The binder covered a surface made of a helix and neighbouring loops on a transcription elongation factor from a Candidatus Bathyarchaeota archaeon. The binder itself was a nanobody. Everything said here about structure and binding came from computational prediction, and none of it was measured.

The target, possibly one domain of the full protein: MEGMGRRRRRKTVKRVVRILPKVFPCIICGRRSVSVNIDKNRGVATVICSSCGARGEVEVKPYMTIVDAYGAWTDLVYSGKLNIEGVGRI

The starting nanobody: QVQLQESGGGLVQAGGSLRLSCAASGNIDSILYSGWYRQAPGKEREFVAGIIRKFTYYADSVKGRFTISRDNAKNTVYLQMNSLKPEDTAVYYCAALDLRLLEMYWGQGTQVTVSS

Folding the sequences together gives this model.
Amino acid sequence: MEGMGRRRRRKTVKRVVRILPKVFPCIICGRRSVSVNIDKNRGVATVICSSCGARGEVEVKPYMTIVDAYGAWTDLVYSGKLNIEGVGRI
Amino acid sequence: QVQLQESGGGLVQAGGSLRLSCAASGNIDSILYSGWYRQAPGKEREFVAGIIRKFTYYADSVKGRFTISRDNAKNTVYLQMNSLKPEDTAVYYCAALDLRLLEMYWGQGTQVTVSS
């Protein structure tokens, strides 16, 4: 029974490692390769497609998740309130 | 589950026009983004046009020639293609994104062939 170390290791490391960021569909190229990174200290999210290079930043509120930031980005892009970098490079 | 069915493809002379339709059915309540993509033989699939709510965006190669629109009563998205060129020849795919589930749904594709 190899359980003696698991409590200390569970407390410090293992649970954090199992949380993976979500990868999103790209509304530009159609591939599932968009990552979203929220910097809560700056109140912004960075949205980047690793396949076609489309990217942007969107302002986020403290309660917003990465899914909320993704939705806000897509809405702002198509409403003309946010420029898209990388569009047309594919 | 969302099903998409394209129609309206075919053979047309250069300079001509076609209108593609994409009818959506199933659990469509959360579908806000719809788009058109195309794939020519030997090439990767590329974005053509997209619509979210009433806002639209176009690839540079089709701006001024293609128009995307949506009829919410019919759950149908259209692509009006004018001034067609041989380089527009491709299989055209309709796509829809469910923002709540983060799932992209694809149609089967419709062939557009533009002859000289």

Residues were numbered sequentially along each chain, without an antibody scheme. All mutations were in the nanobody, and each mutant was built on and compared with the best design so far, the reference.

## Mutant 1

The combination p.Tyr33Ile, p.Leu97Trp and p.Leu102Met ranked worse than the start. Originally, Tyr33 in CDR1 hydrogen-bonded to the backbone of target Ile27. In CDR3, Leu97 and Leu102 covered a hydrophobic patch formed by the target's Phe24, Pro25, Val67 and Tyr70. The mutant could not be placed reliably, so no new contacts could explain the loss.

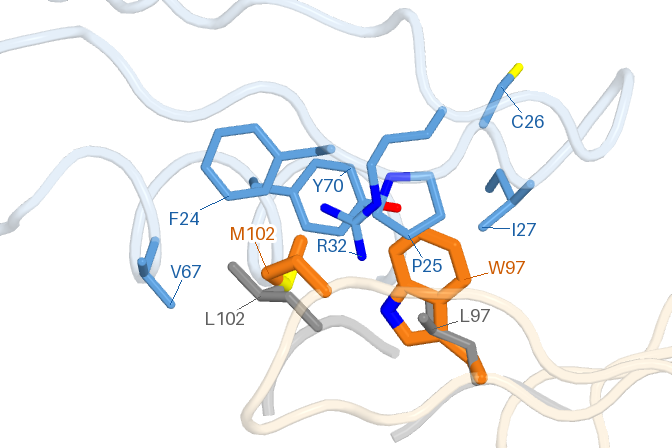
Mutations p.Leu102Met and p.Leu97Trp, overlaid on the earlier pose, with old side chains gray, new ones orange and target residues, including Phe24 and Tyr70, blue. Dashes in these pictures mark polar contacts in a single prediction; the text counts only contacts that most of the models share.

## Mutant 2

With p.Tyr33Pro, p.Tyr57Leu and p.Leu102Val, the design ranked better and became the reference. Pro33 gave up the tyrosine's contacts. However, Leu57 in CDR2 reached target Val87 as well as Tyr78, and Val102 added target Pro21 and Pro25. The broader hydrophobic contact may have outweighed the loss, though no mutation was isolated.

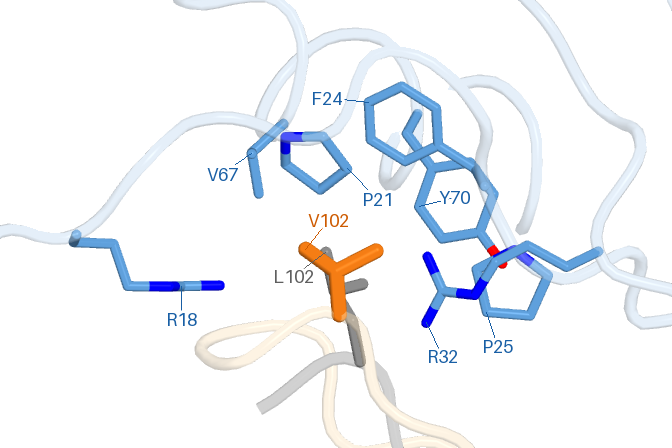
Mutation p.Leu102Val beside target Pro21, Phe24, Pro25 and Tyr70.

## Mutant 3

On its own, p.Phe55Tyr in CDR2 ranked better and was kept. Both rings lay against target Tyr78 and Ser79, so the contacts did not explain the gain. Perhaps this site suited a more polar residue.

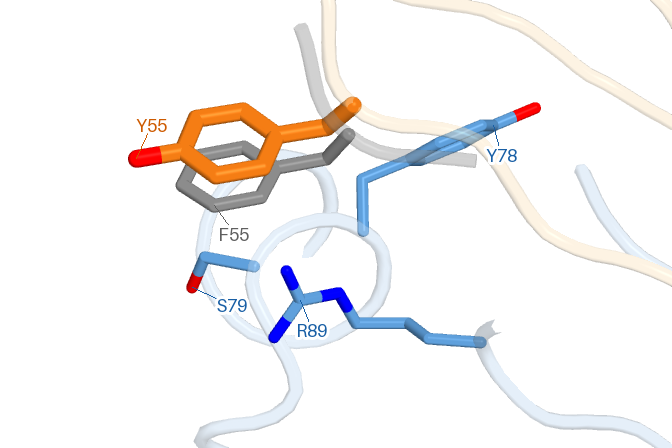
Mutation p.Phe55Tyr near target Tyr78 and Ser79.

## Mutant 4

Next came p.Arg53Lys, p.Tyr55Asn and p.Asp98Ser, which together ranked better and were carried forward. Lys53 lost the arginine's salt bridge to target Asp75, Asn55 retained only target Tyr78, and position 98 in CDR3 had no lasting contact either way. The binder's Val102 also left target Tyr70. These losses offered no explanation for the improvement.

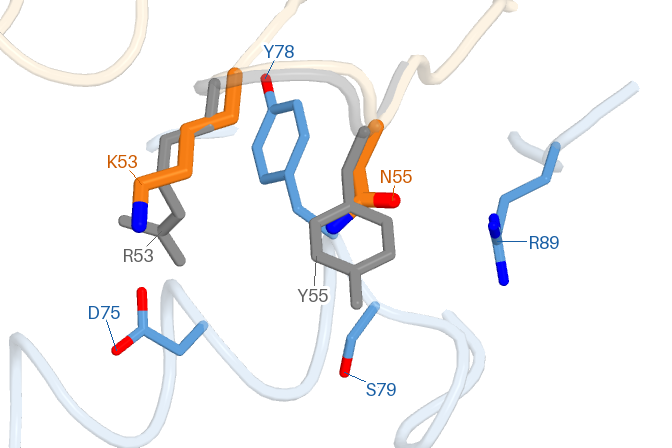
Mutations p.Tyr55Asn and p.Arg53Lys with target Asp75, Tyr78 and Ser79.

## Mutant 5

The CDR2 set p.Asn55Asp, p.Leu57Lys and p.Tyr58Phe ranked far worse and was dropped. In the reference, Leu57 touched Val87 and Gly88 in the target's C-terminal tail, while Tyr58 made a backbone hydrogen bond with target Gly88 and rested on Ile90. All those contacts disappeared, and Asp55 traded target Tyr78 for Ser79. Framework Tyr37 also lost its packing on target Ile28 to Gly30. Loosening both loops probably cost more than new contacts along the helix repaid.

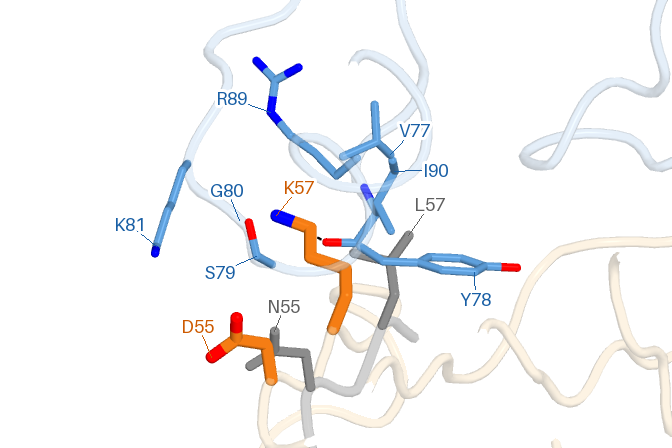
Mutations p.Leu57Lys and p.Asn55Asp near target Tyr78, Ser79 and Ile90.

## Mutant 6

A mutant carrying p.Gly50Ala, p.Ile52Met and p.Leu57Phe ranked far worse, leaving the reference in place. All three new CDR2 residues touched target Tyr78, but Phe57 exchanged the tail for target Ser79 and Gly80. The pose shifted, and framework Tyr37 and Phe47 lost target Gly30 and Ile28, respectively. Added bulk around target Tyr78 may have displaced the nanobody.

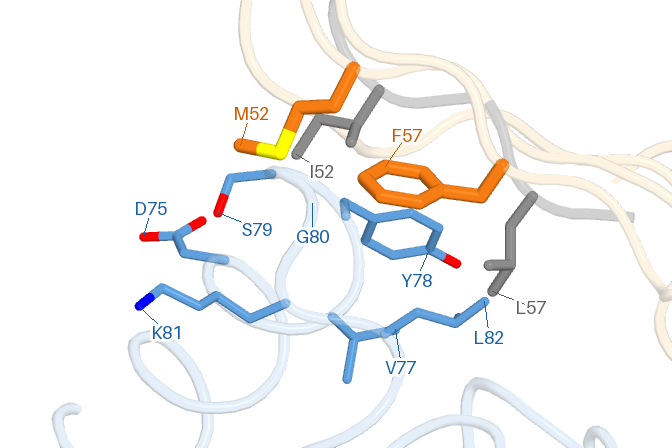
Mutations p.Leu57Phe and p.Ile52Met around target Tyr78, Ser79 and Gly80.

## Mutant 7

Together, p.Ile52Ala, p.Tyr58Leu and p.Met104Glu ranked far worse and were discarded. The old residues had touched target Tyr78, Ile90 and Pro25, respectively. No dependable pose emerged, so lost packing, or a charge beside the nonpolar target Pro25, remained only possible causes.

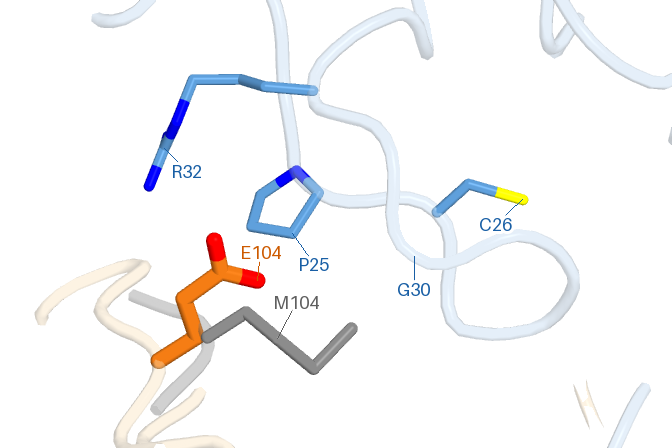
Mutation p.Met104Glu with target Pro25, Gly30 and Arg32.

## Mutant 8

The pair p.Ser34Met and p.Ile52His ranked better, giving a new reference. Position 34 in CDR1 made no stable contact before or after. His52 stayed against target Tyr78 and added a hydrogen bond to Asp75, with which the binder's Lys53 now formed a salt bridge. A ring able both to pack and to hydrogen-bond plausibly suited this part of the helix, although Met34 could have helped indirectly.

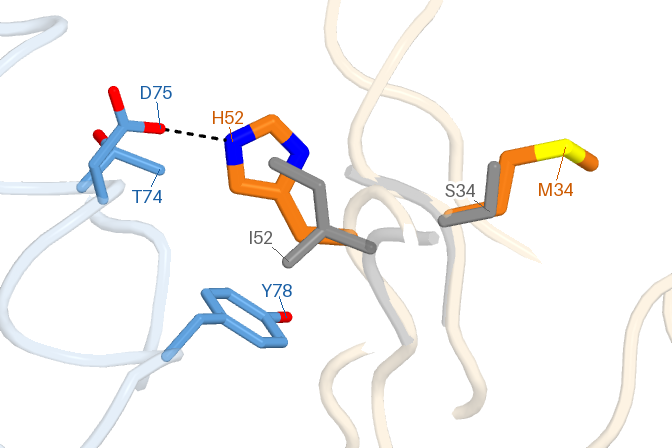
Mutations p.Ile52His and p.Ser34Met with target Thr74, Asp75 and Tyr78.

## Mutant 9

The reversion p.Val102Leu ranked about the same, so valine stayed. Leucine gained target Lys22 and Tyr70 and lost Pro25, while keeping the backbone hydrogen bond to target Arg32. It looked like an even trade.

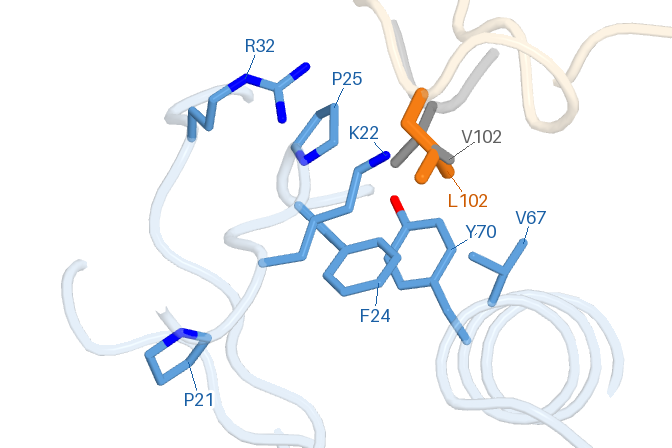
Mutation p.Val102Leu among target Lys22, Phe24, Val67 and Tyr70.

## Mutant 10

With p.Val102Ile, the design ranked level with the reference, which was retained. Isoleucine swapped target Val67 for Tyr70 and preserved the other contacts. The patch apparently accepted several branched hydrophobic side chains.

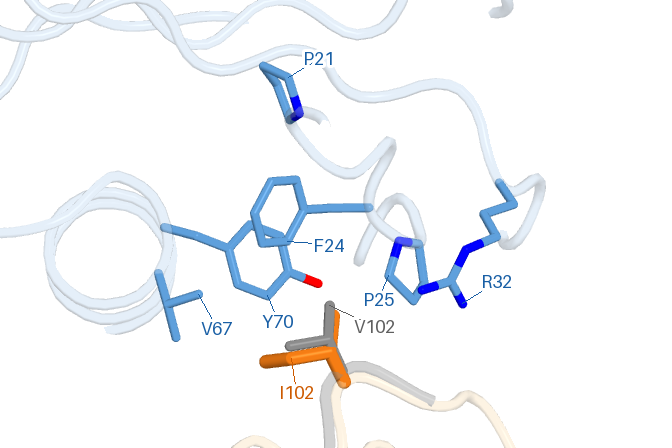
Mutation p.Val102Ile beside target Phe24, Pro25 and Tyr70.

## Mutant 11

Combining p.Pro33Phe, p.His52Arg and p.Tyr58Thr gave a mutant that ranked worse and was set aside. Phe33 reached target Tyr78, and Arg52 formed a salt bridge with target Asp75, but Lys53 lost its own. Thr58 lacked the backbone bond to target Gly88 and only grazed Ile90. Exchanging one salt bridge for another may have gained little while the hold on the tail weakened.

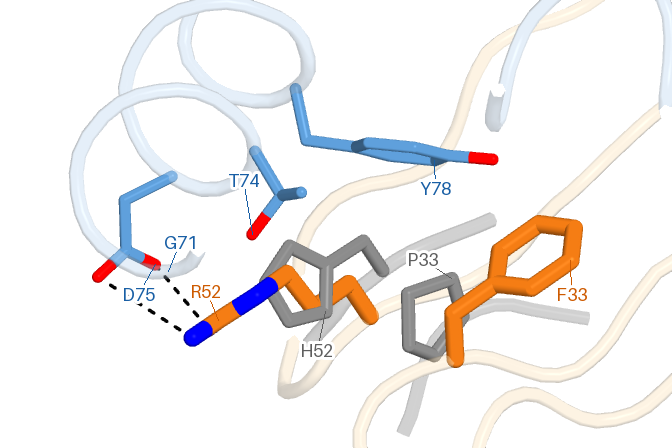
Mutations p.His52Arg and p.Pro33Phe near target Thr74, Asp75 and Tyr78.

## Mutant 12

The single CDR1 mutation p.Leu32Asp ranked better and joined the reference. Neither residue made steady contact with the target. Yet neighbouring Pro33 now settled against target Thr74 and Tyr78, and the binder's Met104 reached target Gly30. The benefit was presumably indirect, perhaps through the way CDR1 sat.

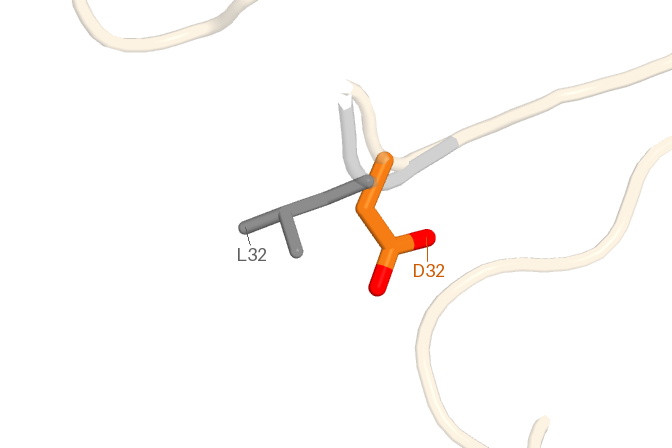
Mutation p.Leu32Asp, with no target residue near enough to draw.

## Mutant 13

The trio p.Leu57Pro, p.Tyr58Leu and p.Leu99Phe ranked worse and was not kept. In CDR3, Phe99 added target Gly71 to the leucine's contacts with Tyr70 and Thr74. But Pro57 lost target Val87 and Gly88, Leu58 lost the backbone bond to that glycine, and the framework contacts rearranged. Weaker pairing with the tail was again a plausible cause.

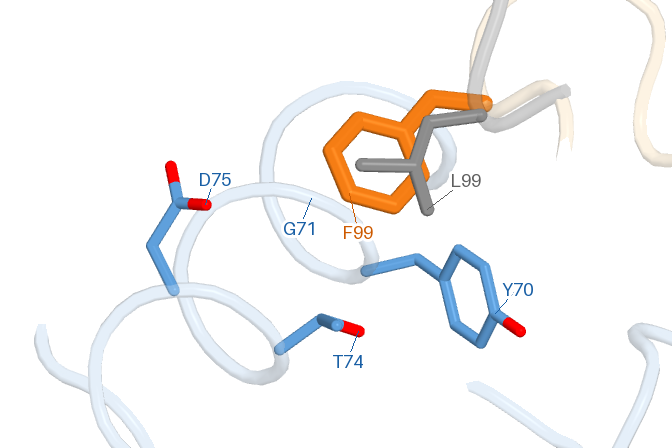
Mutation p.Leu99Phe beside target Tyr70, Gly71 and Thr74.

## Mutant 14

By itself, p.Tyr58Arg ranked about equal, and tyrosine remained. Arginine preserved both the backbone bond to target Gly88 and the contact with Ile90, while the binder's Leu57 picked up target Arg89. This suggested that a long side chain could stand in for the ring.

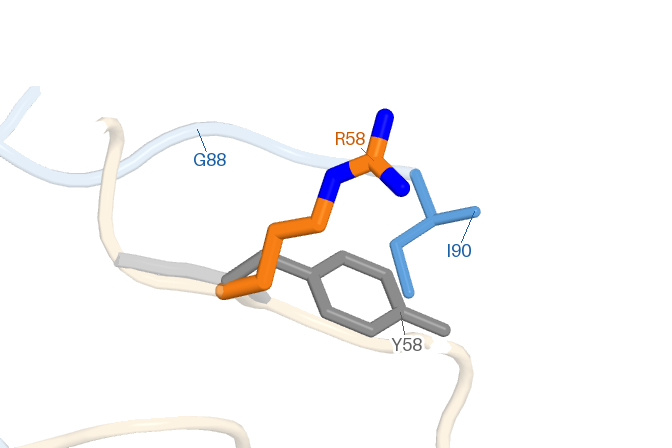
Mutation p.Tyr58Arg with target Gly88 and Ile90.

## Mutant 15

After p.His52Ile and p.Val102Ala, the design ranked worse, and the reference stood. Ile52 kept target Tyr78 but lost Thr74 and the hydrogen bond to Asp75. Ala102 retained target Phe24 and the backbone bond to Arg32, but no longer reached Pro25 or Val67. Framework Tyr37 also let go of target Ile28. Either mutation, or both, could have been responsible.

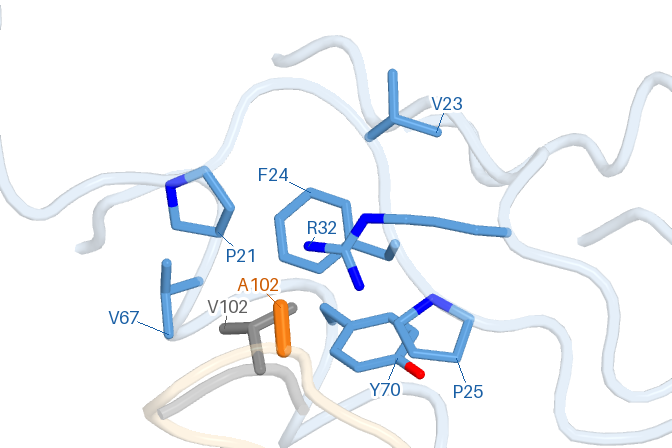
Mutation p.Val102Ala near target Phe24, Pro25, Arg32 and Val67.

## Mutant 16

The mutations p.Pro33Lys, p.Gly50Phe and p.Thr56Ile ranked far worse as a set and were dropped. Lys33 kept the proline's contacts and added a hydrogen bond to target Thr74 and a salt bridge to Asp75. Phe50 pressed on target Tyr78, which glycine had only brushed, and position 56 stayed marginal. Meanwhile, framework Tyr37 lost target Ile28, and Phe47 lost target Val87. New bonds to the helix apparently could not make up for poorer seating on the loops.

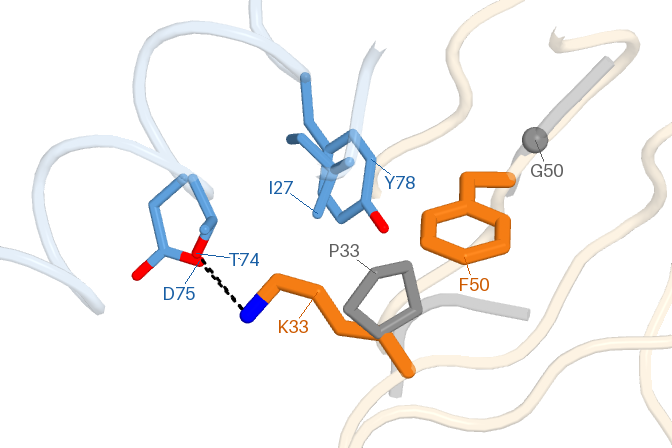
Mutations p.Pro33Lys and p.Gly50Phe with target Ile27, Thr74, Asp75 and Tyr78.

## What the predictions favored

The best design was mutant 12, which ranked far better than the start and had a confidently predicted interface. It carried p.Leu32Asp, p.Tyr33Pro, p.Ser34Met, p.Ile52His, p.Arg53Lys, p.Phe55Asn, p.Tyr57Leu, p.Asp98Ser and p.Leu102Val.

Its sequence: QVQLQESGGGLVQAGGSLRLSCAASGNIDSIDPMGWYRQAPGKEREFVAGIHKKNTLYADSVKGRFTISRDNAKNTVYLQMNSLKPEDTAVYYCAALSLRLVEMYWGQGTQVTVSS

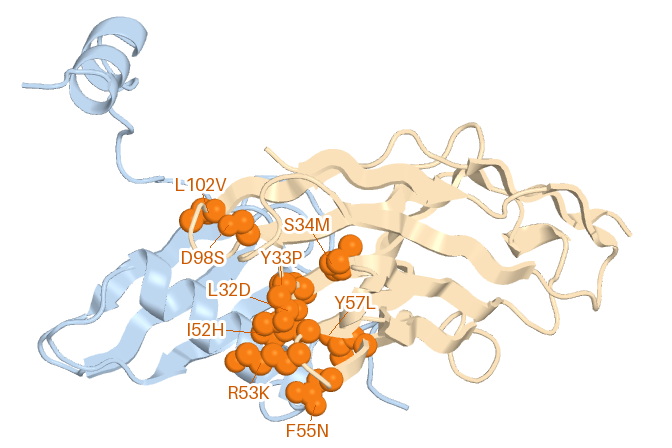
The final complex, with the target pale blue, the binder pale orange and side chains that differ from the start as orange spheres.

The predictions favored hydrophobic CDR3 residues at 97, 99, 102 and 104 over the target's patch around Pro25 and Tyr70, with valine, leucine or isoleucine serving at 102. Along the helix, they favored Pro33 and His52 against target Thr74 and Tyr78, with His52 and Lys53 as polar partners for target Asp75. Just outside the interface, aspartate outranked leucine at binder position 32.

On the loops, the favored design held the target's tail through Leu57, backbone bonds from positions 58 and 60, and a side chain at 58 that reached target Ile90, as tyrosine and arginine both did. Framework Tyr37, Phe47 and Trp106 covered target Ile27 to Gly30, and Glu44 paired with target Arg31, although these framework positions were never varied.

The changes to avoid appeared only in combinations, so each remained a suspect: enlarging Gly50, replacing Leu57 with lysine, phenylalanine or proline, shrinking 102 to alanine, and charging 104. Above all, the predictions disfavored gaining contacts on the helix at the expense of the two loops.